# Fitting a nanobody to a DUF4761 protein surface

This site on a DUF4761 domain-containing protein from Enterobacterales mixes exposed phenylalanines and leucines with charged side chains and accessible backbone. A binder has to cover the greasy surface while leaving nearby polar groups with either water or a partner.

Target sequence: MQQVNYQLIRYKSHCSIYRGFSVHKLPRNATRKITQYRVTLGDDSFGKFDALAQATGFIDRLFEGRK

Starting nanobody (VHH): QVQLVESGGGLVQAGGSLRLSCAASGFTSSIIIVRWYRQAPGKEREWVAAILTRVGLAYYADSVKGRFTISRDNAKNTVYLQMNSLKPEDTAVYYCNVLSATGGGGLEDYWGQGTQVTVSA

Co-folded model of the target and the binder:
């Protein structure tokens, strides 16, 4: 099975670009008990994910949809 | 009211070209990704190409790379699929699919009715 690996490009300490989307690392604090990752595109936010792989997996599925 | 209208299908000889259009109207939320799918008789629908409309990043299935080009005209809310070097195996109904943001992290799919592409030997 062919596997395509897209680049996650870090451009700030807590910010990366993946396939044109921004992925924001949200460190732990008093309210947020685990590190989370927020996916955005421009002004649109697509929620928070508990792992980086969940965030990039979400983005990957947007291009090809279900199947 | 949301509408997607595909056009540009038809009958063409192998080696020929067609340009499909997907015109979107009635969207109140951001259009994020536009995708093309195709379905040949007796086969499952397959993904063909996608474009991230805000920045113009495009992706293609291996079977069409180098022959098909997806592009956008954001002023017209229209996405195009330029199909060159057509082969009989490209014969299918081509569907436009629009992925739109709903706010609050939600996404919704919208489908066109499809346009027939027939490639004769």
């Amino acid at each position: 099975m062919q596997q395509v690996n897209y680049q996650l490009i870090r451009y700030k300490s807590h910010c990366s670009i993946y396939r044109g989307f921004s992925v924001h690392k949200l460190p732990r604090n008093a309210t947020r008990k685990i590190t989370q990752y927020r996916v955005t595109l421009g002004d649109d936010s697509f929620g928070k994910f508990d792992a980086l792989a969940q965030a990039t997996g979400f983005i990957d599925r947007l291009f090809e949809g279900r199947k | 009211q949301v509408q997607l209208v595909e056009s540009g299908g038809g009958l063409v000889q192998a080696g020929g070209s067609l340009r499909l259009s997907c015109a979107a109207s009635g969207f109140t939320s951001s259009i994020i990704i536009v995708r093309w799918y195709r379905q040949a008789p007796g086969k499952e629908r397959e993904w063909v190409a996608a474009i991230l409309t805000r920045v113009g990043l495009a992706y293609y299935a291996d079977s069409v790379k180098g022959r098909f080009t997806i592009s956008r005209d954001n002023a017209k809310n229209t996405v195009y699929l330029q199909m060159n070097s057509l082969k009989p195996e490209d014969t299918a109904v081509y569907y436009c699919n629009v992925l739109s943001a709903t706010g609050g992290g939600g996404l919704e799919d919208y489908w066109g009715q499809g346009t027939q592409v027939t490639v004769s030997a």

All structures and binding outcomes here are computed, so experiments might show something different. Numbering is sequential along each chain, with no antibody scheme applied.

In the starting model, binder I32 in CDR1 rests against target F21, L41 and F46. Binder I33, A50, L52 and Y59 gather around target F63. From CDR3, L99 meets target L62, and L107 meets target F46 and F58. Binder S30 hydrogen-bonds to target D44, while binder R35, W47 and Y37 bond to the target backbone from L62 to E64. Each candidate changes the current lead, initially this starting nanobody.

## 1. S29G/G105E

With S29G/G105E, the modelled interface improves. Binder G105 only grazes the target strand at S45, F46 and G47. Glutamate lies along these residues, hydrogen-bonds to S45 and forms a salt bridge with target R38. Position 29 has no stable contact before or after, so E105 is the likelier contributor, although neither change is isolated. Both are carried forward.

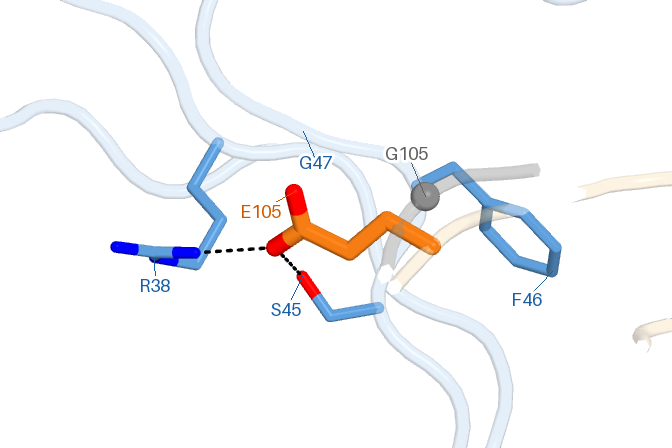
G105E beside target R38, S45, F46 and G47, with the old side chain in gray, the new one in orange and target residues in blue. Here and below, any dashes link polar atoms that lie close in one sampled model; the description keeps to bonds found in a majority of the models.

## 2. Y59V

Y59V is superior to the current lead by the score. In CDR2, tyrosine touches target Y6, R19 and F63 and hydrogen-bonds to R19, whereas valine keeps only F63. The lost contacts do not explain the gain, though a compact hydrophobe may fit more easily beside that ring. V59 joins the lead.

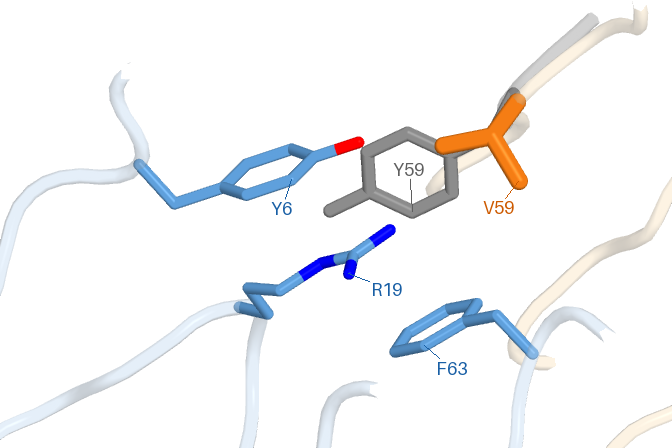
Y59V with target Y6, R19 and F63.

## 3. S30T/E105K

S30T/E105K is computed to be strongly unfavorable. Threonine preserves the hydrogen bond to target D44, but lysine loses glutamate's hold on target R38 and the S45–G47 strand. Repulsion from R38 is a plausible cause, though a cost from threonine cannot be excluded. The lead stands.

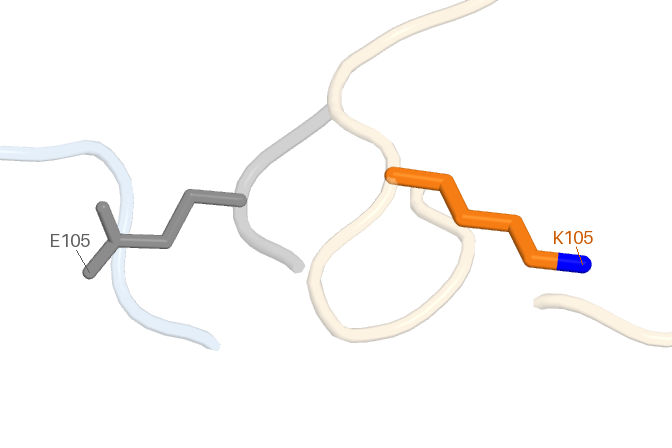
E105K, with the old binder laid onto the new pose and no target residue near enough to draw.

## 4. V55F/L99D

V55F/L99D leaves the score about level. In CDR2, F55 reaches target G20, where valine had no lasting contact. Aspartate at 99 nearly lets go of target L62, which binder L107 now touches, and binder L57 leaves target R19. Gains and losses may cancel, or all may be small. The candidate is set aside.

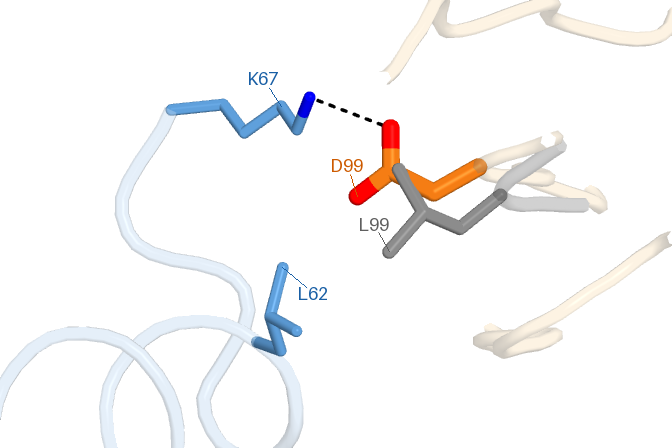
L99D near target L62 and K67.

## 5. R35L/R54G

The modelled interface deteriorates sharply with R35L/R54G. In the lead, binder R35 hydrogen-bonds to the backbone of target L62, and binder R54 leans on target L41. A leucine side chain cannot donate that bond, and glycine has no side chain to pack. Either loss could matter, but the variant has no reliable placement to inspect. Both arginines stay.

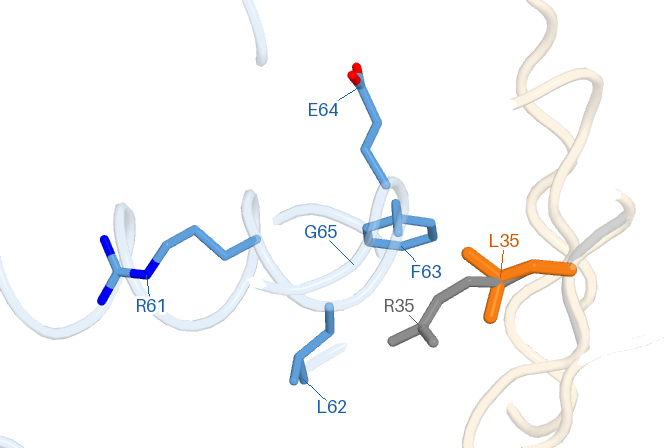
R35L laid onto the earlier design's pose, beside target R61 through G65.

## 6. I33E/L52F

I33E/L52F is far inferior by the score. The lead's I33 covers target L62 and F63, and its L52 sits among target G20, F21, L41 and F63. The new pose is uncertain, so burial of a charge and crowding by a larger ring are only possible explanations. Neither change is kept.

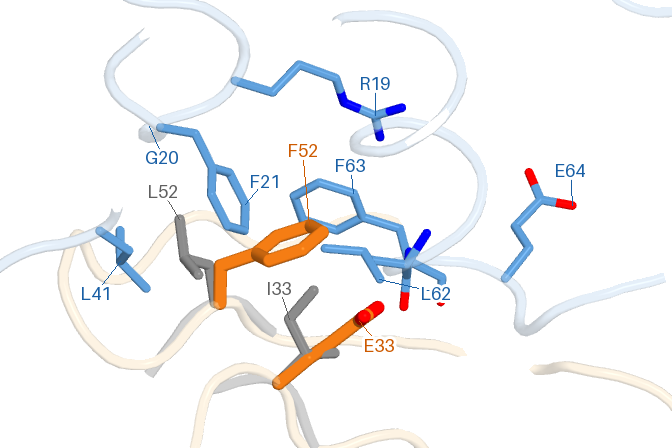
L52F and I33E laid onto the earlier design's pose, among target residues including F21, L41, L62 and F63.

## 7. I32V/L107Y

I32V/L107Y is computed to be highly unfavorable. Valine still meets target F21, L41 and F46, while tyrosine keeps target F46 and F58 and adds L62. Binder E105 slips off F46, but new polar contacts appear, including a salt bridge from binder R54 to target D44. These contacts do not readily explain so large a drop. Looser filling at 32 or an awkwardly placed hydroxyl at 107 might contribute. The lead is unchanged.

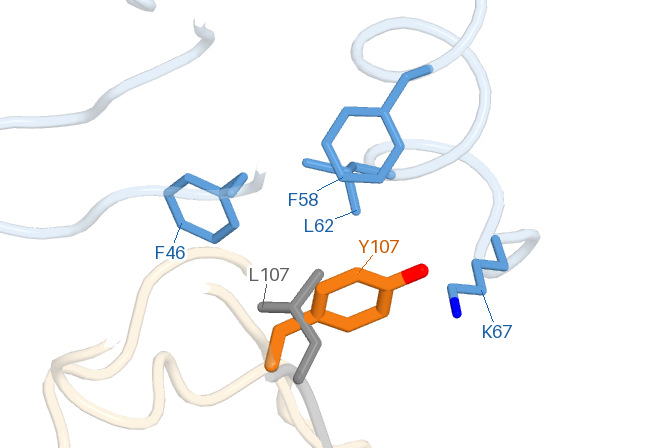
L107Y with target F46, F58, L62 and K67.

## 8. D109T

D109T is computed to be roughly neutral. This CDR3 aspartate forms a salt bridge with target R66, and threonine has no persistent partner. The bridge appears to be worth little, as is common for ion pairs competing with water. The lead retains D109.

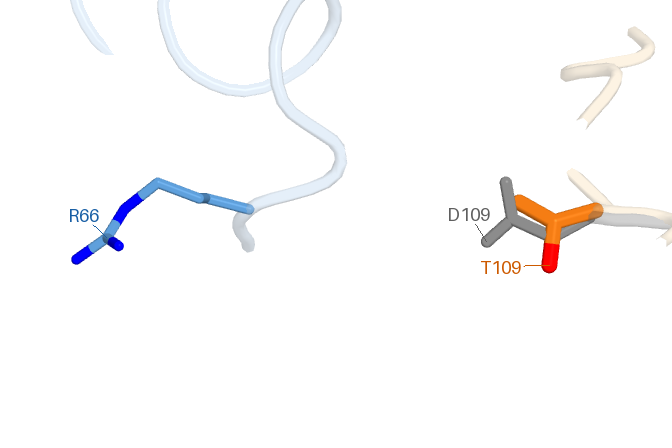
D109T beside target R66.

## 9. L52N/E105G

Under L52N/E105G, the modelled interface deteriorates badly. Asparagine keeps target F63 and bonds to the backbone of target R19, but gives up G20, F21 and L41. Glycine at 105 removes the links to target R38 and S45 and hardly reaches the strand. Lost nonpolar cover and lost polar pairing may both contribute, and the candidate is dropped.

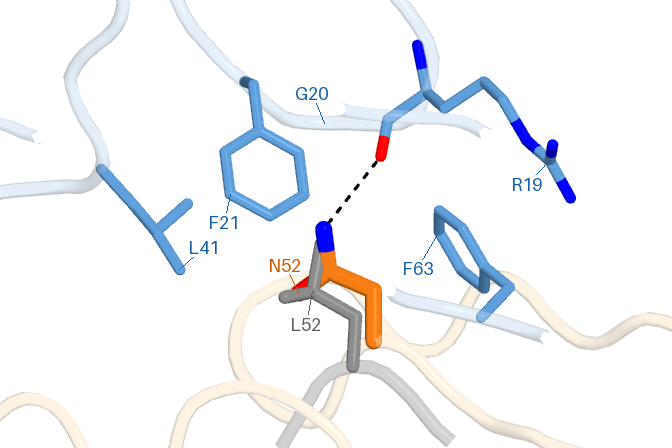
L52N among target R19, G20, F21, L41 and F63.

## 10. S30A/I32L

By the score, S30A/I32L is greatly inferior. Alanine lacks the hydroxyl that bonds to target D44, and leucine moves the branch point of the side chain facing target F21, L41 and F46. No trustworthy pose emerges, so the new contacts are unknown. The current lead holds.

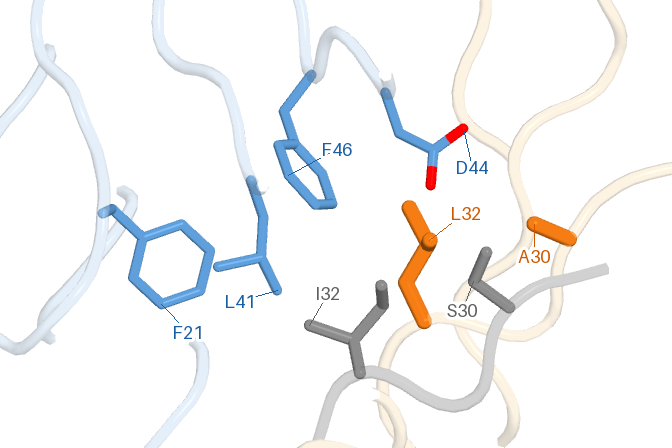
I32L and S30A with target F21, L41, D44 and F46.

## 11. D109E

D109E makes no appreciable difference to the score. The longer acid loses the bridge to target R66 and only brushes target K67. Binder G106 gains a backbone hydrogen bond with target S45, and packing shifts around binder I33, L52 and L107. The R66 bridge again looks dispensable, but the candidate is not adopted.

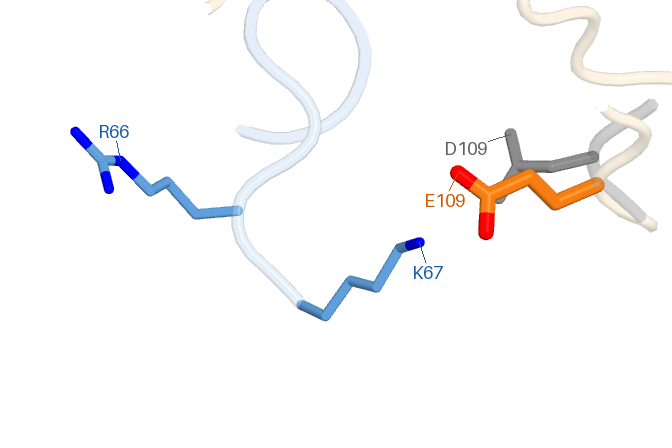
D109E near target R66 and K67.

## 12. S30E/L57T

S30E/L57T is computed to be very unfavorable. It replaces the serine bonded to target D44 with a like-charged acid and shortens a CDR2 leucine that lies against target R19 and F63. Repulsion and lost packing are reasonable guesses, but the variant cannot be placed with confidence. Both changes are discarded.

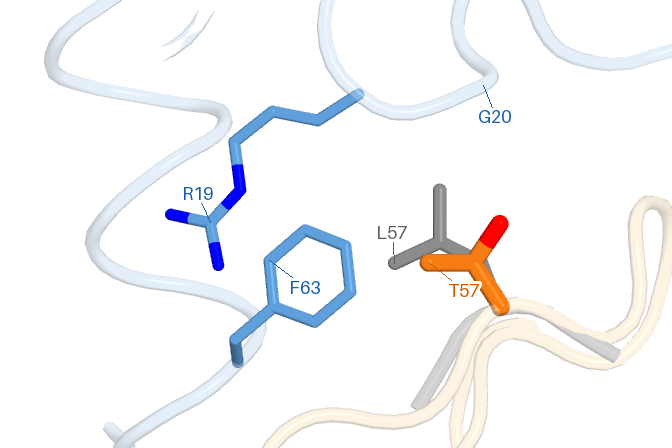
L57T laid onto the earlier design's pose, near target R19, G20 and F63.

## 13. V59Y/L99D

V59Y/L99D is far inferior to the lead by the score. Tyrosine regains target Y6 and R19 alongside F63, and aspartate trades packing against target L62 for a salt bridge with target R66. Undoing the isolated gain of candidate 2 probably accounts for part of the drop, and L99D may add to it. The lead keeps V59 and L99.

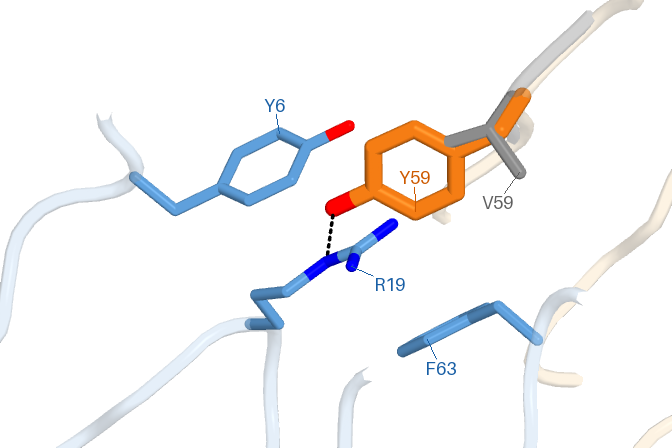
V59Y with target Y6, R19 and F63.

## 14. L99Y/L107F

With L99Y/L107F, the score is essentially unchanged. Y99 maintains contact with target L62, while F107 keeps target F46 and swaps F58 for D44 and S45. Binder E105 loses its salt bridge to target R38 and its hydrogen bond to S45. Aromatic packing may compensate, or those polar links may matter less than E105's packing along the strand. The lead stays as it is.

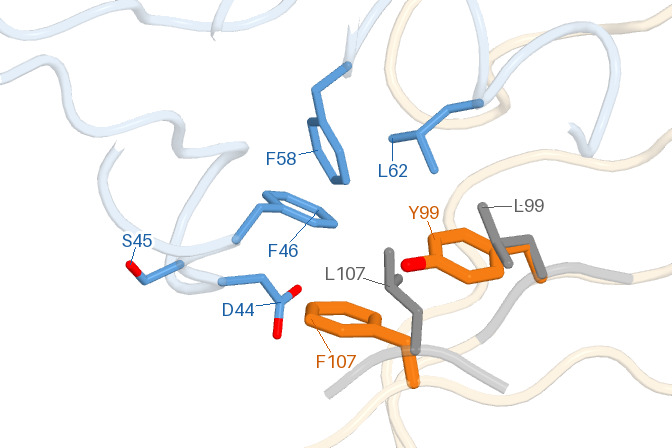
L107F and L99Y with target D44, S45, F46, F58 and L62.

## 15. L52I/L99A

L52I/L99A makes the modelled interface deteriorate steeply. Isoleucine holds target F21 and F63 but loses G20 and L41, and alanine falls short of target L62. Binder I33 also leaves F63, and binder L107 leaves target F58. Thinner hydrophobic cover is the likely cost, though it cannot be assigned to either change. Neither is retained.

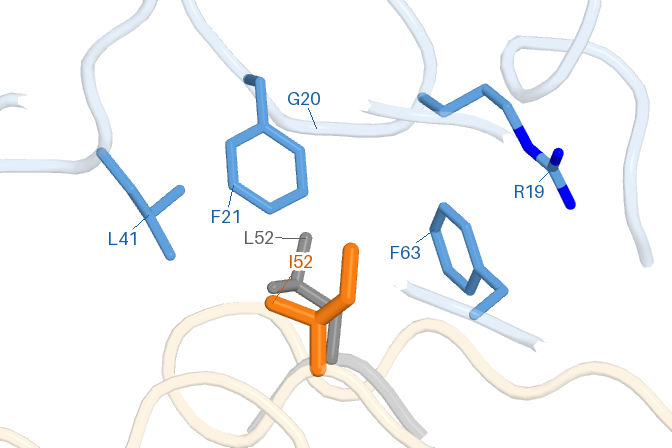
L52I among target R19, G20, F21, L41 and F63.

## 16. V55F/D109E

V55F/D109E is computed to be favorable. F55 settles against target G20, which valine did not engage and whose lack of a side chain can let a ring approach closely. E109 releases target R66. Backbone groups of target R61, G47 and S45 gain hydrogen bonds with binder R35, E105 and G106, respectively. Meanwhile, binder Y37 loses its bond to target E64, and binder L52 and L57 part from target L41 and R19.

D109E alone is neutral, as is V55F paired with L99D. The present changes may therefore cooperate, or L99D may mask a benefit of F55. Both enter the lead.

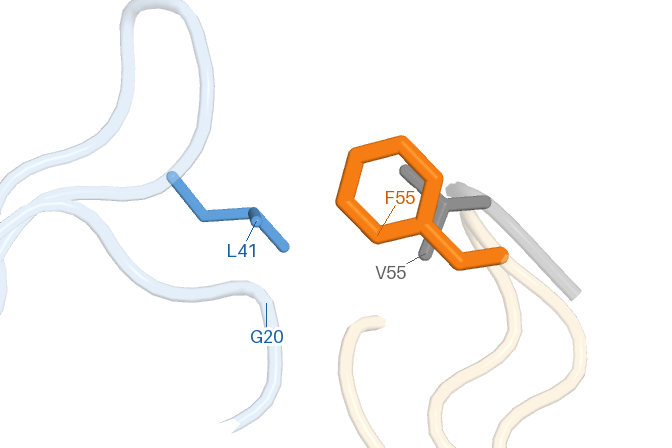
V55F beside target G20 and L41.

## 17. I32L

I32L is inferior to the new lead by the score. Leucine touches the same target residues, F21, L41 and F46, yet binder R35 loses its bond to target R61 and binder E105 loses target G47. Other contacts form, including binder Y37 with target E64 and binder L107 with target F58. Different branching seems to alter how the nanobody sits. I32 stays.

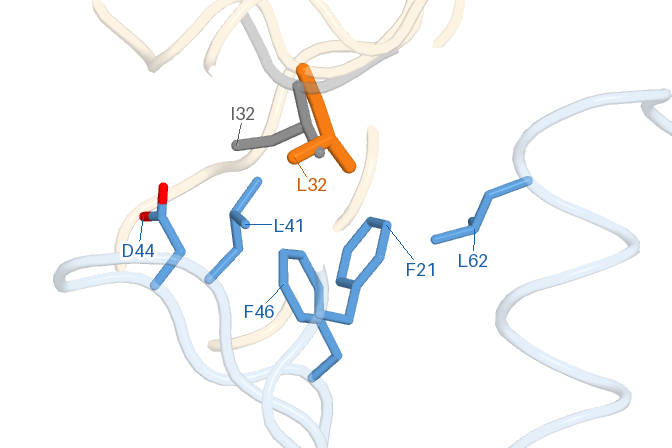
I32L with target F21, L41, D44, F46 and L62.

## The resulting design

Candidate 16 is the best overall, carrying S29G/V55F/Y59V/G105E/D109E. It is far superior to the start by the score, and its interface is predicted with confidence.

Final sequence: QVQLVESGGGLVQAGGSLRLSCAASGFTGSIIIVRWYRQAPGKEREWVAAILTRFGLAVYADSVKGRFTISRDNAKNTVYLQMNSLKPEDTAVYYCNVLSATGGEGLEEYWGQGTQVTVSA

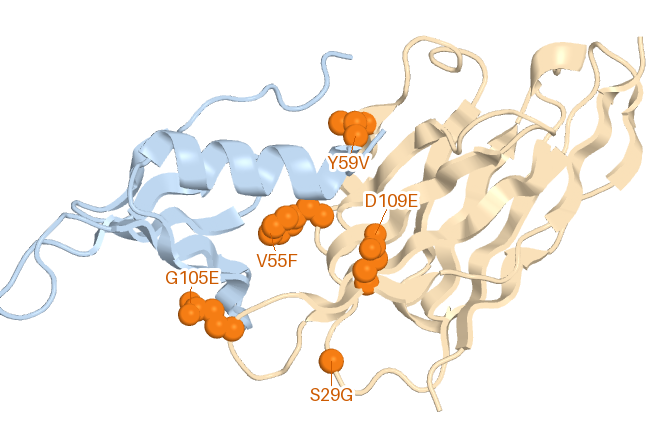
The final complex, with the target in pale blue, the binder in pale orange and side chains that differ from the start as orange spheres.

## What this target wants from a binder

The predictions favor a closely fitted hydrophobic center: binder I32 against target F21, L41 and F46, and binder I33, L52 and V59 around target F63. Single changes support isoleucine over leucine at 32 and valine over tyrosine at 59. Leucines at 99 and 107 cover target L62 and F46, and the aromatic pair Y99/F107 is tolerated.

Around this center, the favored binder has a small hydroxyl at 30 for target D44, arginine at 35 and tryptophan at 47 for the target backbone, and glutamate at 105 along the strand by target R38. A ring at 55 over target G20 is favored together with E109, which needs no salt bridge.

The predictions discourage acids at binder 30 or 33, lysine or glycine at 105, replacing L52, removing the arginines at 35 and 54, and combining V32 with Y107. These warnings all come from paired changes, so individual blame is uncertain. Extra contacts alone do not ensure better predicted binding, and side-chain shape appears to matter even when the partners stay the same.